Q: What surface does this 65-residue minibinder cover on the disulfide bond formation protein DsbA?

Target: MSSTPLQVTTGRLRTPVHENDHARGPVDAAVTVVQYADFQCPHSGAAARNLRDVLRQRADTVRLVYRHFPVVNVHPYAEMAAETAEAAGSRDRFWEVHDWLFDHQEQLDPVHLSLGAQQAGVPVDAVSDEVNAHRWLDRVRADFVGGIRAGVNATPTFFVNGARHEGGYALADLLTAVDAAAGP

Starting binder: NEKLEILLQEMEIFASLLKSMGFSEKEFDEIFEDIEEFFEEFFEENGLEFNEKIVEFFREKLKSR

The predicted pose of the binder on its target:
């Protein structure tokens, strides 16, 4: 384990942030954090909760962008969870479902995904129909492929102003990375 | 070569991730061109040559099972 991390030297964001990304925080923030994450990944959940604290503590400085990276061979409902979040996102409730899903990772089967949609105030029957029809799957897959092109091979993975973050995702690690990217 | 072994392991991880997503053969071909470019850059930055044997290794991992 003494070799240099290989991903650091090639780790640049390959898909620029665009207007259709799910973002929260100021649109003109000095620091944009792009995350590729999986709703069934416990590390992604811990990071998501810490990033909420980063956004609170650096409210004027940081914009957060969320992109899907469902690892379906390990997490059987991660793709369906992503599709549920996208259906909610089409109704301006992406972040409400995103936060709910990460706060309830213990069980994300279709019944609990419906509960998350209900708690976010979106029409459950419509969301369920769209997920069953895979209406949002192309968007989820586009995020996944974009992650692969950027060298994402585990969740969560972060890019801070386009540079891959190689530190940890503890609150202090993320604050340090954001503050460094913001400059003096 | 330890660096080469690590890079080949990374290529296997990417192949496994791609296979899990259920892409069509056409979609794989398109994505493969992008991933090949990524790995070429990755090898060059680590002082290793990206050659046809390595391309064949990756294609084999994508097609197996």
């Amino acid at each position: 384990m003494s070799s240099t991390p290989l991903q650091v030297t090639t780790g640049r964001l390959r898909t620029p942030v665009h207007e259709n990304d799910h973002a929260r925080g100021p649109v003109d923030a000095a620091v944009t954090v792009v995350q590729y994450a999986d709703f069934q990944c416990p590390h992604s959940g811990a990071a998501a909760r810490n990033l909420r604290d980063v956004l609170r503590q650096r409210a004027d400085t940081v914009r957060l962008v969320y992109r899907h990276f469902p690892v379906v061979n390990v997490h059987p409902y991660a793709e369906m969870a992503a599709e549920t979040a996208e259906a909610a996102g089409s109704r301006d409730r992406f972040w409400e479902v995103h936060d709910w899903l990460f706060d309830h990772q213990e069980q994300l089967d279709p019944v609990h995904l419906s509960l998350g949609a209900q708690q976010a105030g979106v029409p459950v029957d419509a969301v369920s129909d769209e997920v069953n029809a895979h209406r949002w799957l192309d968007r989820v897959r586009a995020d996944f492929v974009g992650g692969i092109r950027a060298g994402v091979n585990a969740t969560p993975t972060f890019f801070v102003n386009g540079a891959r973050h190689e530190g940890g995702y503890a609150l202090a690690d993320l604050l340090t990375a954001v503050d460094a990217a913001a400059g003096p | 070569n330890e660096k080469l072994e690590i890079l080949l392991q990374e290529m296997e991880i990417f192949a496994s991730l791609l296979k899990s997503m259920g892409f069509s053969e056409k979609e794989f071909d398109e994505i493969f061109e992008d991933i090949e470019e990524f790995f070429e850059e990755f090898f060059e930055e680590n002082g290793l040559e990206f050659n046809e044997k390595i391309v064949e290794f990756f294609r084999e991992k994508l097609k197996s099972r």

A: Two binder helices lie across a DsbA helix, neighboring loops and the N-terminal stretch. All structures and outcomes here are computed, not measured, and real binding may differ. Each variant mutates the best binder so far, called the template.

Q: Binder I6 touches target L6, which L7 grazes; L18 grazes target I148, and F38 rests on target G151. Is predicted binding increased, decreased or unchanged by I6Y+L7I+L18K+F38Y?

A: Greatly decreased. No reliable pose emerges, so the new contacts are unknown. A lysine beside hydrophobic target I148 may be costly, but no mutation can be singled out.

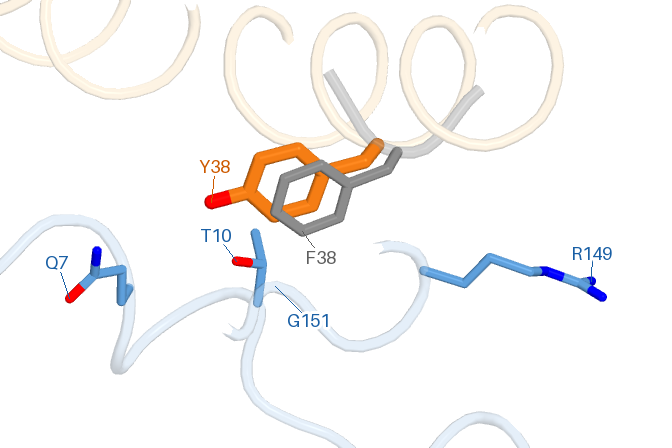
F38Y, overlaid on the template's pose near target T10, R149 and G151, with the old side chain gray, the new orange and target residues blue. Here and below, any dashes link polar atoms that lie close in one sampled model; the text follows the consensus of the predictions, so the two can differ.

Q: Is L18I, at the leucine grazing target I148, expected to increase affinity?

A: Yes, an increase is expected, and this becomes the template. I18 nestles against target I148, probably because branching nearer the backbone fills that space better.

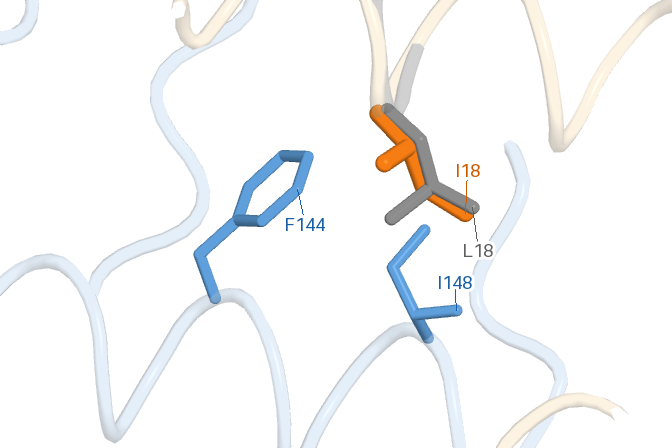
L18I beside target F144 and I148.

Q: M21 touches target P70, V72, R141 and F144, with a backbone hydrogen bond to R141. Is M21Q beneficial, detrimental or neutral?

A: Neutral in the prediction, so M21 stays. Glutamine keeps the hydrogen bond and contact with target V72 and F144. Binder E45 and N46 reach target T10 and Q7, perhaps offsetting the lost packing.

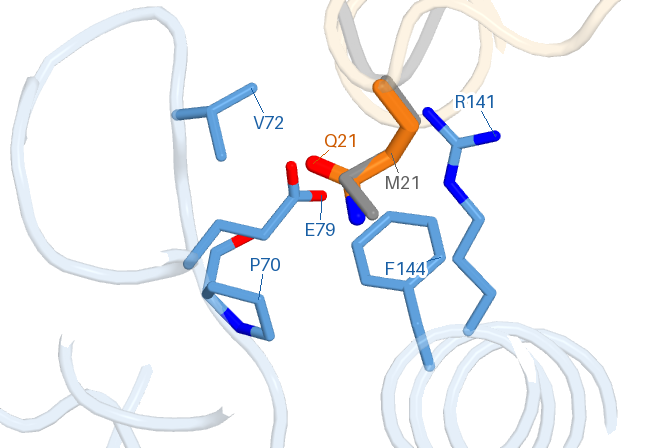
M21Q among target P70, V72, R141 and F144.

Q: F14 lies against target I148, G151, V152 and N153. How's binding affected by F14Y?

A: Positively, as modelled, and Y14 joins the template. It loses target V152 but hydrogen-bonds to the backbone of target G151. The added hydroxyl likely anchors the ring to this loop.

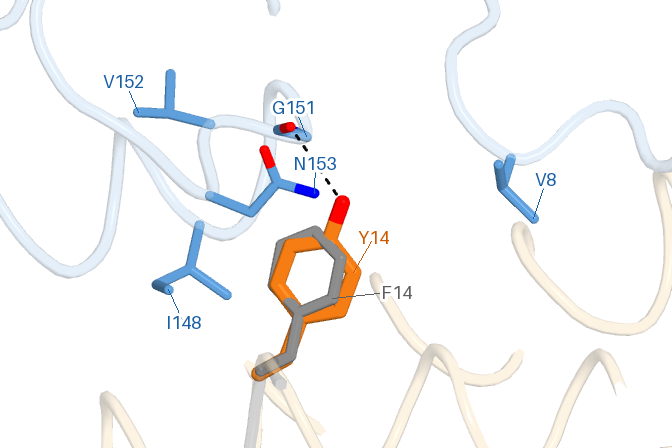
F14Y near target I148, G151, V152 and N153.

Q: Y14 makes that bond, D34 touches target R149, and E41 forms a salt bridge with target R14. Would Y14F+D34E+E41K mature affinity?

A: No, it sharply erodes predicted affinity. E34 gains a salt bridge to target R149, but F14 loses the hydrogen bond and K41 has no lasting partner. Both losses plausibly contribute, and lysine's charge is ill suited to target R14.

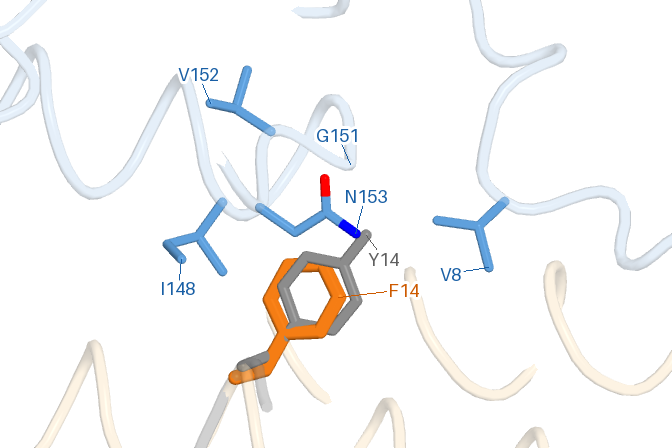
Y14F near target I148, G151, V152 and N153.

Q: E2 has no stable contact, L17 touches target F69, I148 and N153, I18 meets target I148, and D34 meets target R149. Does E2D+L17P+I18V+D34E weaken or strengthen association?

A: It is predicted to weaken it severely, leaving no dependable pose. Proline may distort the first helix at a hydrophobic contact, though the other mutations could share the blame.

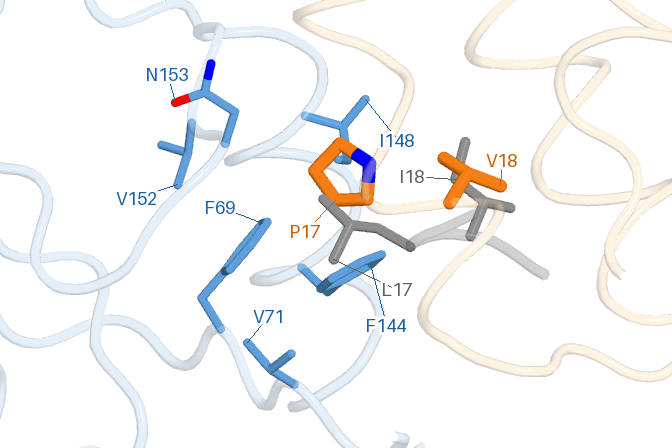
L17P+I18V near target F69, F144, I148 and N153.

Q: F38 now rests on target R149 and G151. How would you classify the effect of F38Y alone?

A: Predicted binding is decreased, so F38 stays. Y38 keeps target G151 but trades R149 for T10, while binder F42 shifts from target V8 to L6. This hydroxyl gains no hydrogen bond to DsbA and may just disturb the packing.

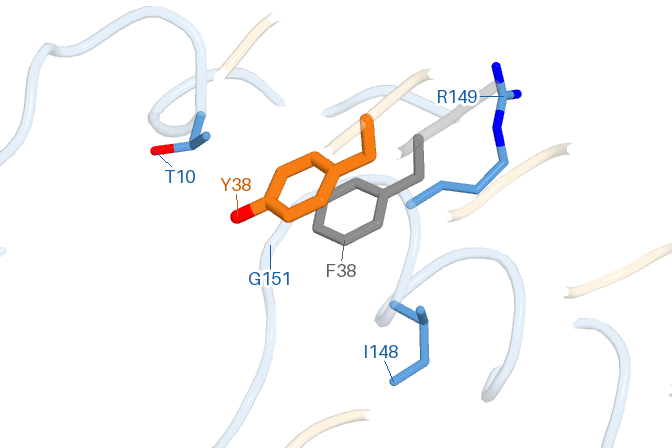
F38Y among target T10, I148, R149 and G151.

Q: I6 touches target L6, E41 pairs with target R14, and E44 and F50 lack stable contacts. Is I6Q+E41D+E44D+F50L expected to increase affinity?

A: Yes, a gain is expected, and all four enter the template. Q6 still touches target L6 and D41 keeps the salt bridge, so the contacts don't explain it.

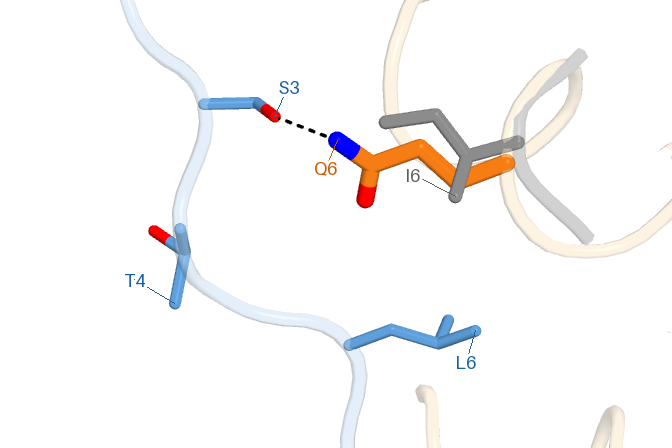
I6Q near target S3, T4 and L6.

Q: E2 has no regular partner, K3 grazes target L6, E37 forms a salt bridge with target R149, and F42 touches target T9. Which label fits E2L+K3N+E37Y+F42H: beneficial, detrimental or neutral?

A: Strongly detrimental in the prediction, with no trustworthy pose. Removing the salt bridge and making position 42 more polar are possible causes.

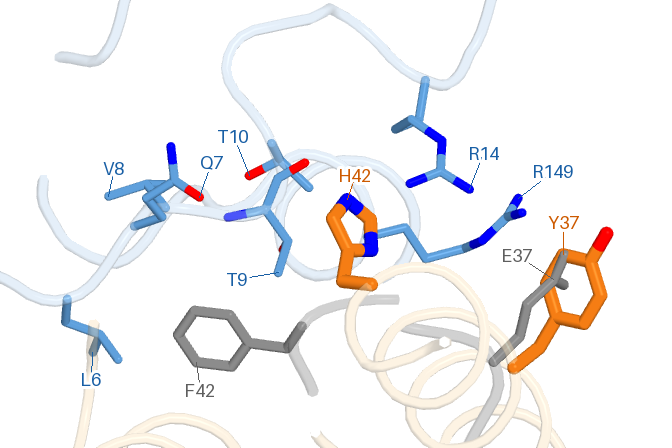
E37Y+F42H, overlaid on the template's pose near target V8, T9, R14 and R149.

Q: F28 has no lasting contact, while D34 and E37 both engage target R149. How's binding affected by F28K+D34G+E37P?

A: Positively, by prediction, and all three carry forward. K28 stays unengaged, G34 only brushes target R149, and P37 brushes target R14. Elsewhere, E10 hydrogen-bonds to target N153, I35 replaces Y14 against target I148, and M21 trades target P70 for R141. Glycine and proline usually destabilize helices, but here they may let the binder settle differently.

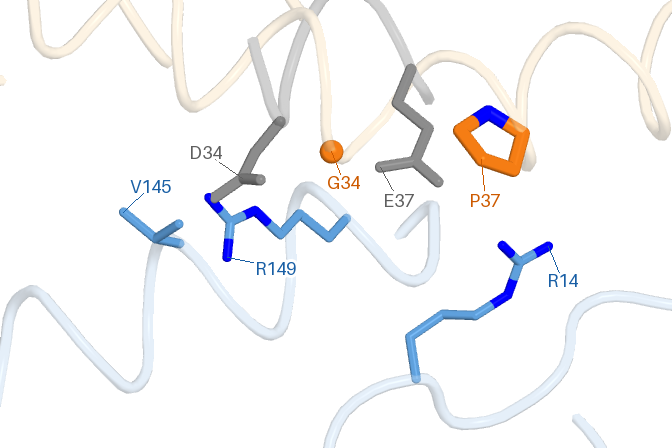
D34G+E37P near target R14, V145 and R149.

Q: Y14 bonds to target G151 and touches N153, F38 covers target A150 and G151, and F42 skims target L6, Q7 and V8. Would Y14I+F38Q+F42S count as affinity-maturing?

A: No, computed affinity falls steeply and the pose becomes uncertain. Losing three aromatic rings and the tyrosine hydroxyl probably strips away too much of the binding face.

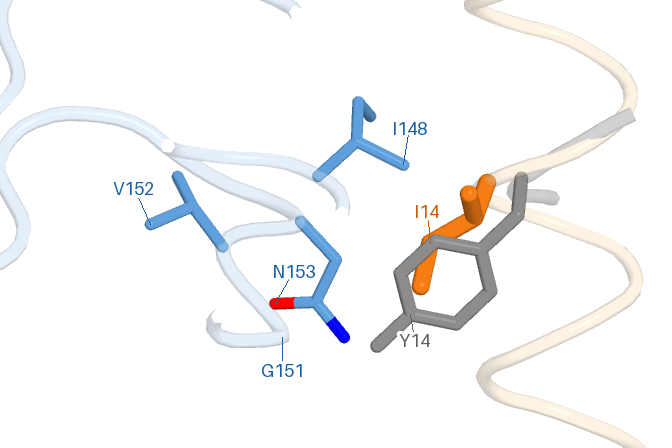
Y14I near target I148, G151, V152 and N153.

Q: K3 touches target L6, M21 sits against target V72, R141 and F144, and N46 touches target L6 and Q7, bonding to the latter's backbone. Does K3I+M21E+N46S weaken or strengthen association?

A: It weakens modelled association greatly, and no convincing pose remains. Since neutral glutamine is tolerated at 21, a partly buried charge may be the problem, although serine could also lose N46's bond.

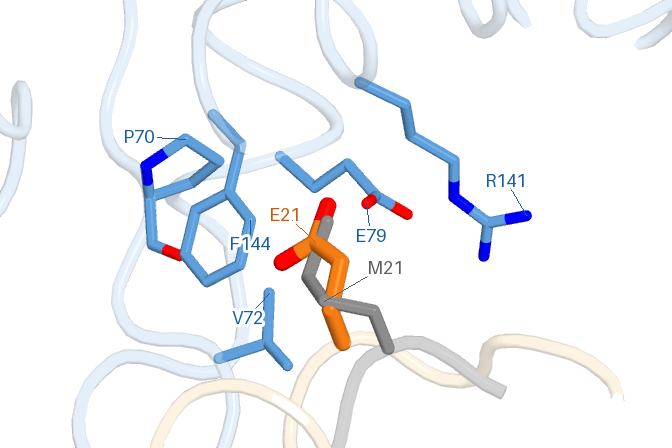
M21E among target V72, E79, R141 and F144.

Q: Binder E12, E36 and I54 have no persistent target contacts. Is binding increased, decreased or unchanged by E12I+E36L+I54Q?

A: Increased, as predicted, making this the template. The new residues don't engage DsbA either, so contacts offer no explanation. Removing two charges from a very acidic binder might help its fold.

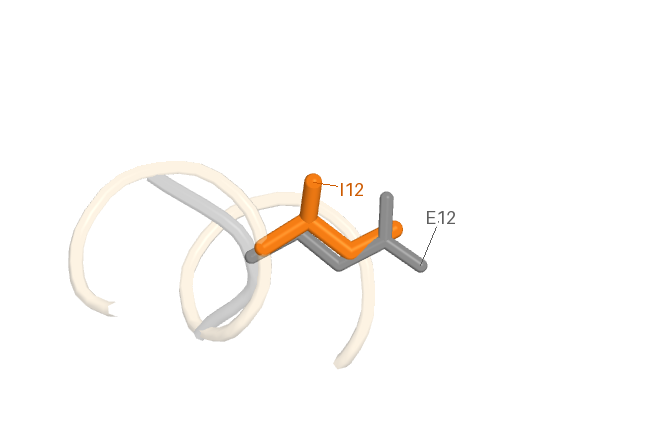
E12I, with no target residue close enough to draw.

Q: S20 touches target N73, while K26 and E33 lack stable contacts. Should S20A+K26A+E33Q increase affinity?

A: No; essentially no change is expected, and the template stands. A20 still meets target N73, suggesting the serine hydroxyl is dispensable.

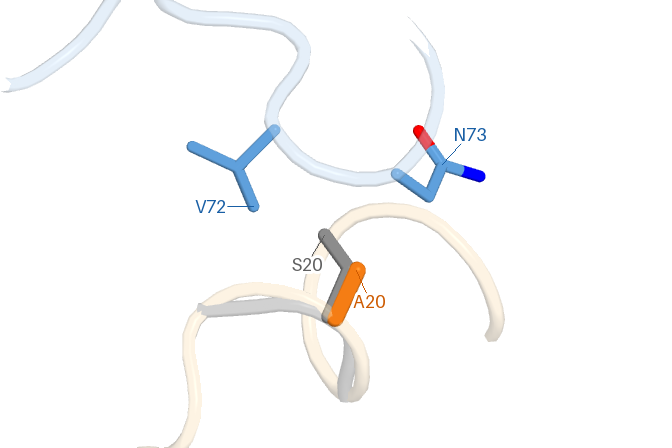
S20A beside target V72 and N73.

Q: Is E33Q alone, at that unengaged position, beneficial, detrimental or neutral?

A: Neutral by prediction, so it is not kept. Q33 finds no lasting partner, which probably explains it. Binder Q6 gains a hydrogen bond to the backbone of target T4 without evident benefit.

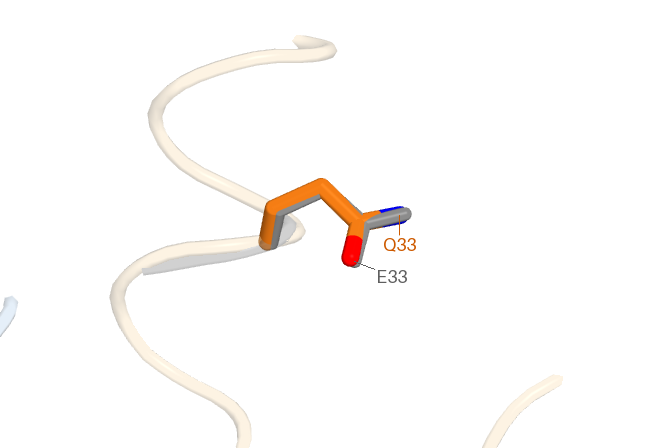
E33Q, with no target residue near enough to show.

Q: Which design is best overall?

A: The one carrying I6Q+E12I+F14Y+L18I+F28K+D34G+E36L+E37P+E41D+E44D+F50L+I54Q. It is predicted to be far better than the start, with a confidently modelled interface.

Its sequence: NEKLEQLLQEMIIYASLIKSMGFSEKEKDEIFEGILPFFEDFFDENGLELNEKQVEFFREKLKSR

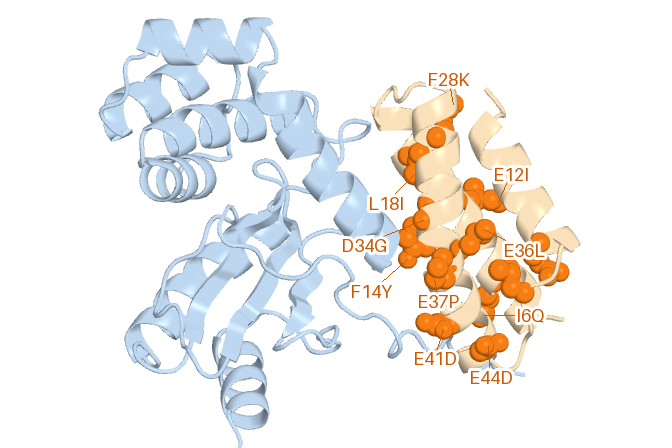
The final complex, with DsbA pale blue, the binder pale orange and side chains differing from the start as orange spheres.

Q: What does DsbA want from a binder?

A: The predictions favor a hydrophobic center: L17, I18 and I35 around target I148, M21 against target V72 and F144, and F23 and I31 on target V145. The clearest single gains are isoleucine at 18 and tyrosine at 14, which bonds to the backbone of target G151. At 38, phenylalanine does better than tyrosine.

Around that center, they favor an acid at 41 facing target R14, E10 bonding to target N153, and F42, E45 and N46 holding DsbA's N-terminal stretch. A salt bridge to target R149 appears optional. Proline at 17, charges at 18 or 21, lysine at 41 and loss of the interface aromatics look best avoided, though each appears only alongside other mutations.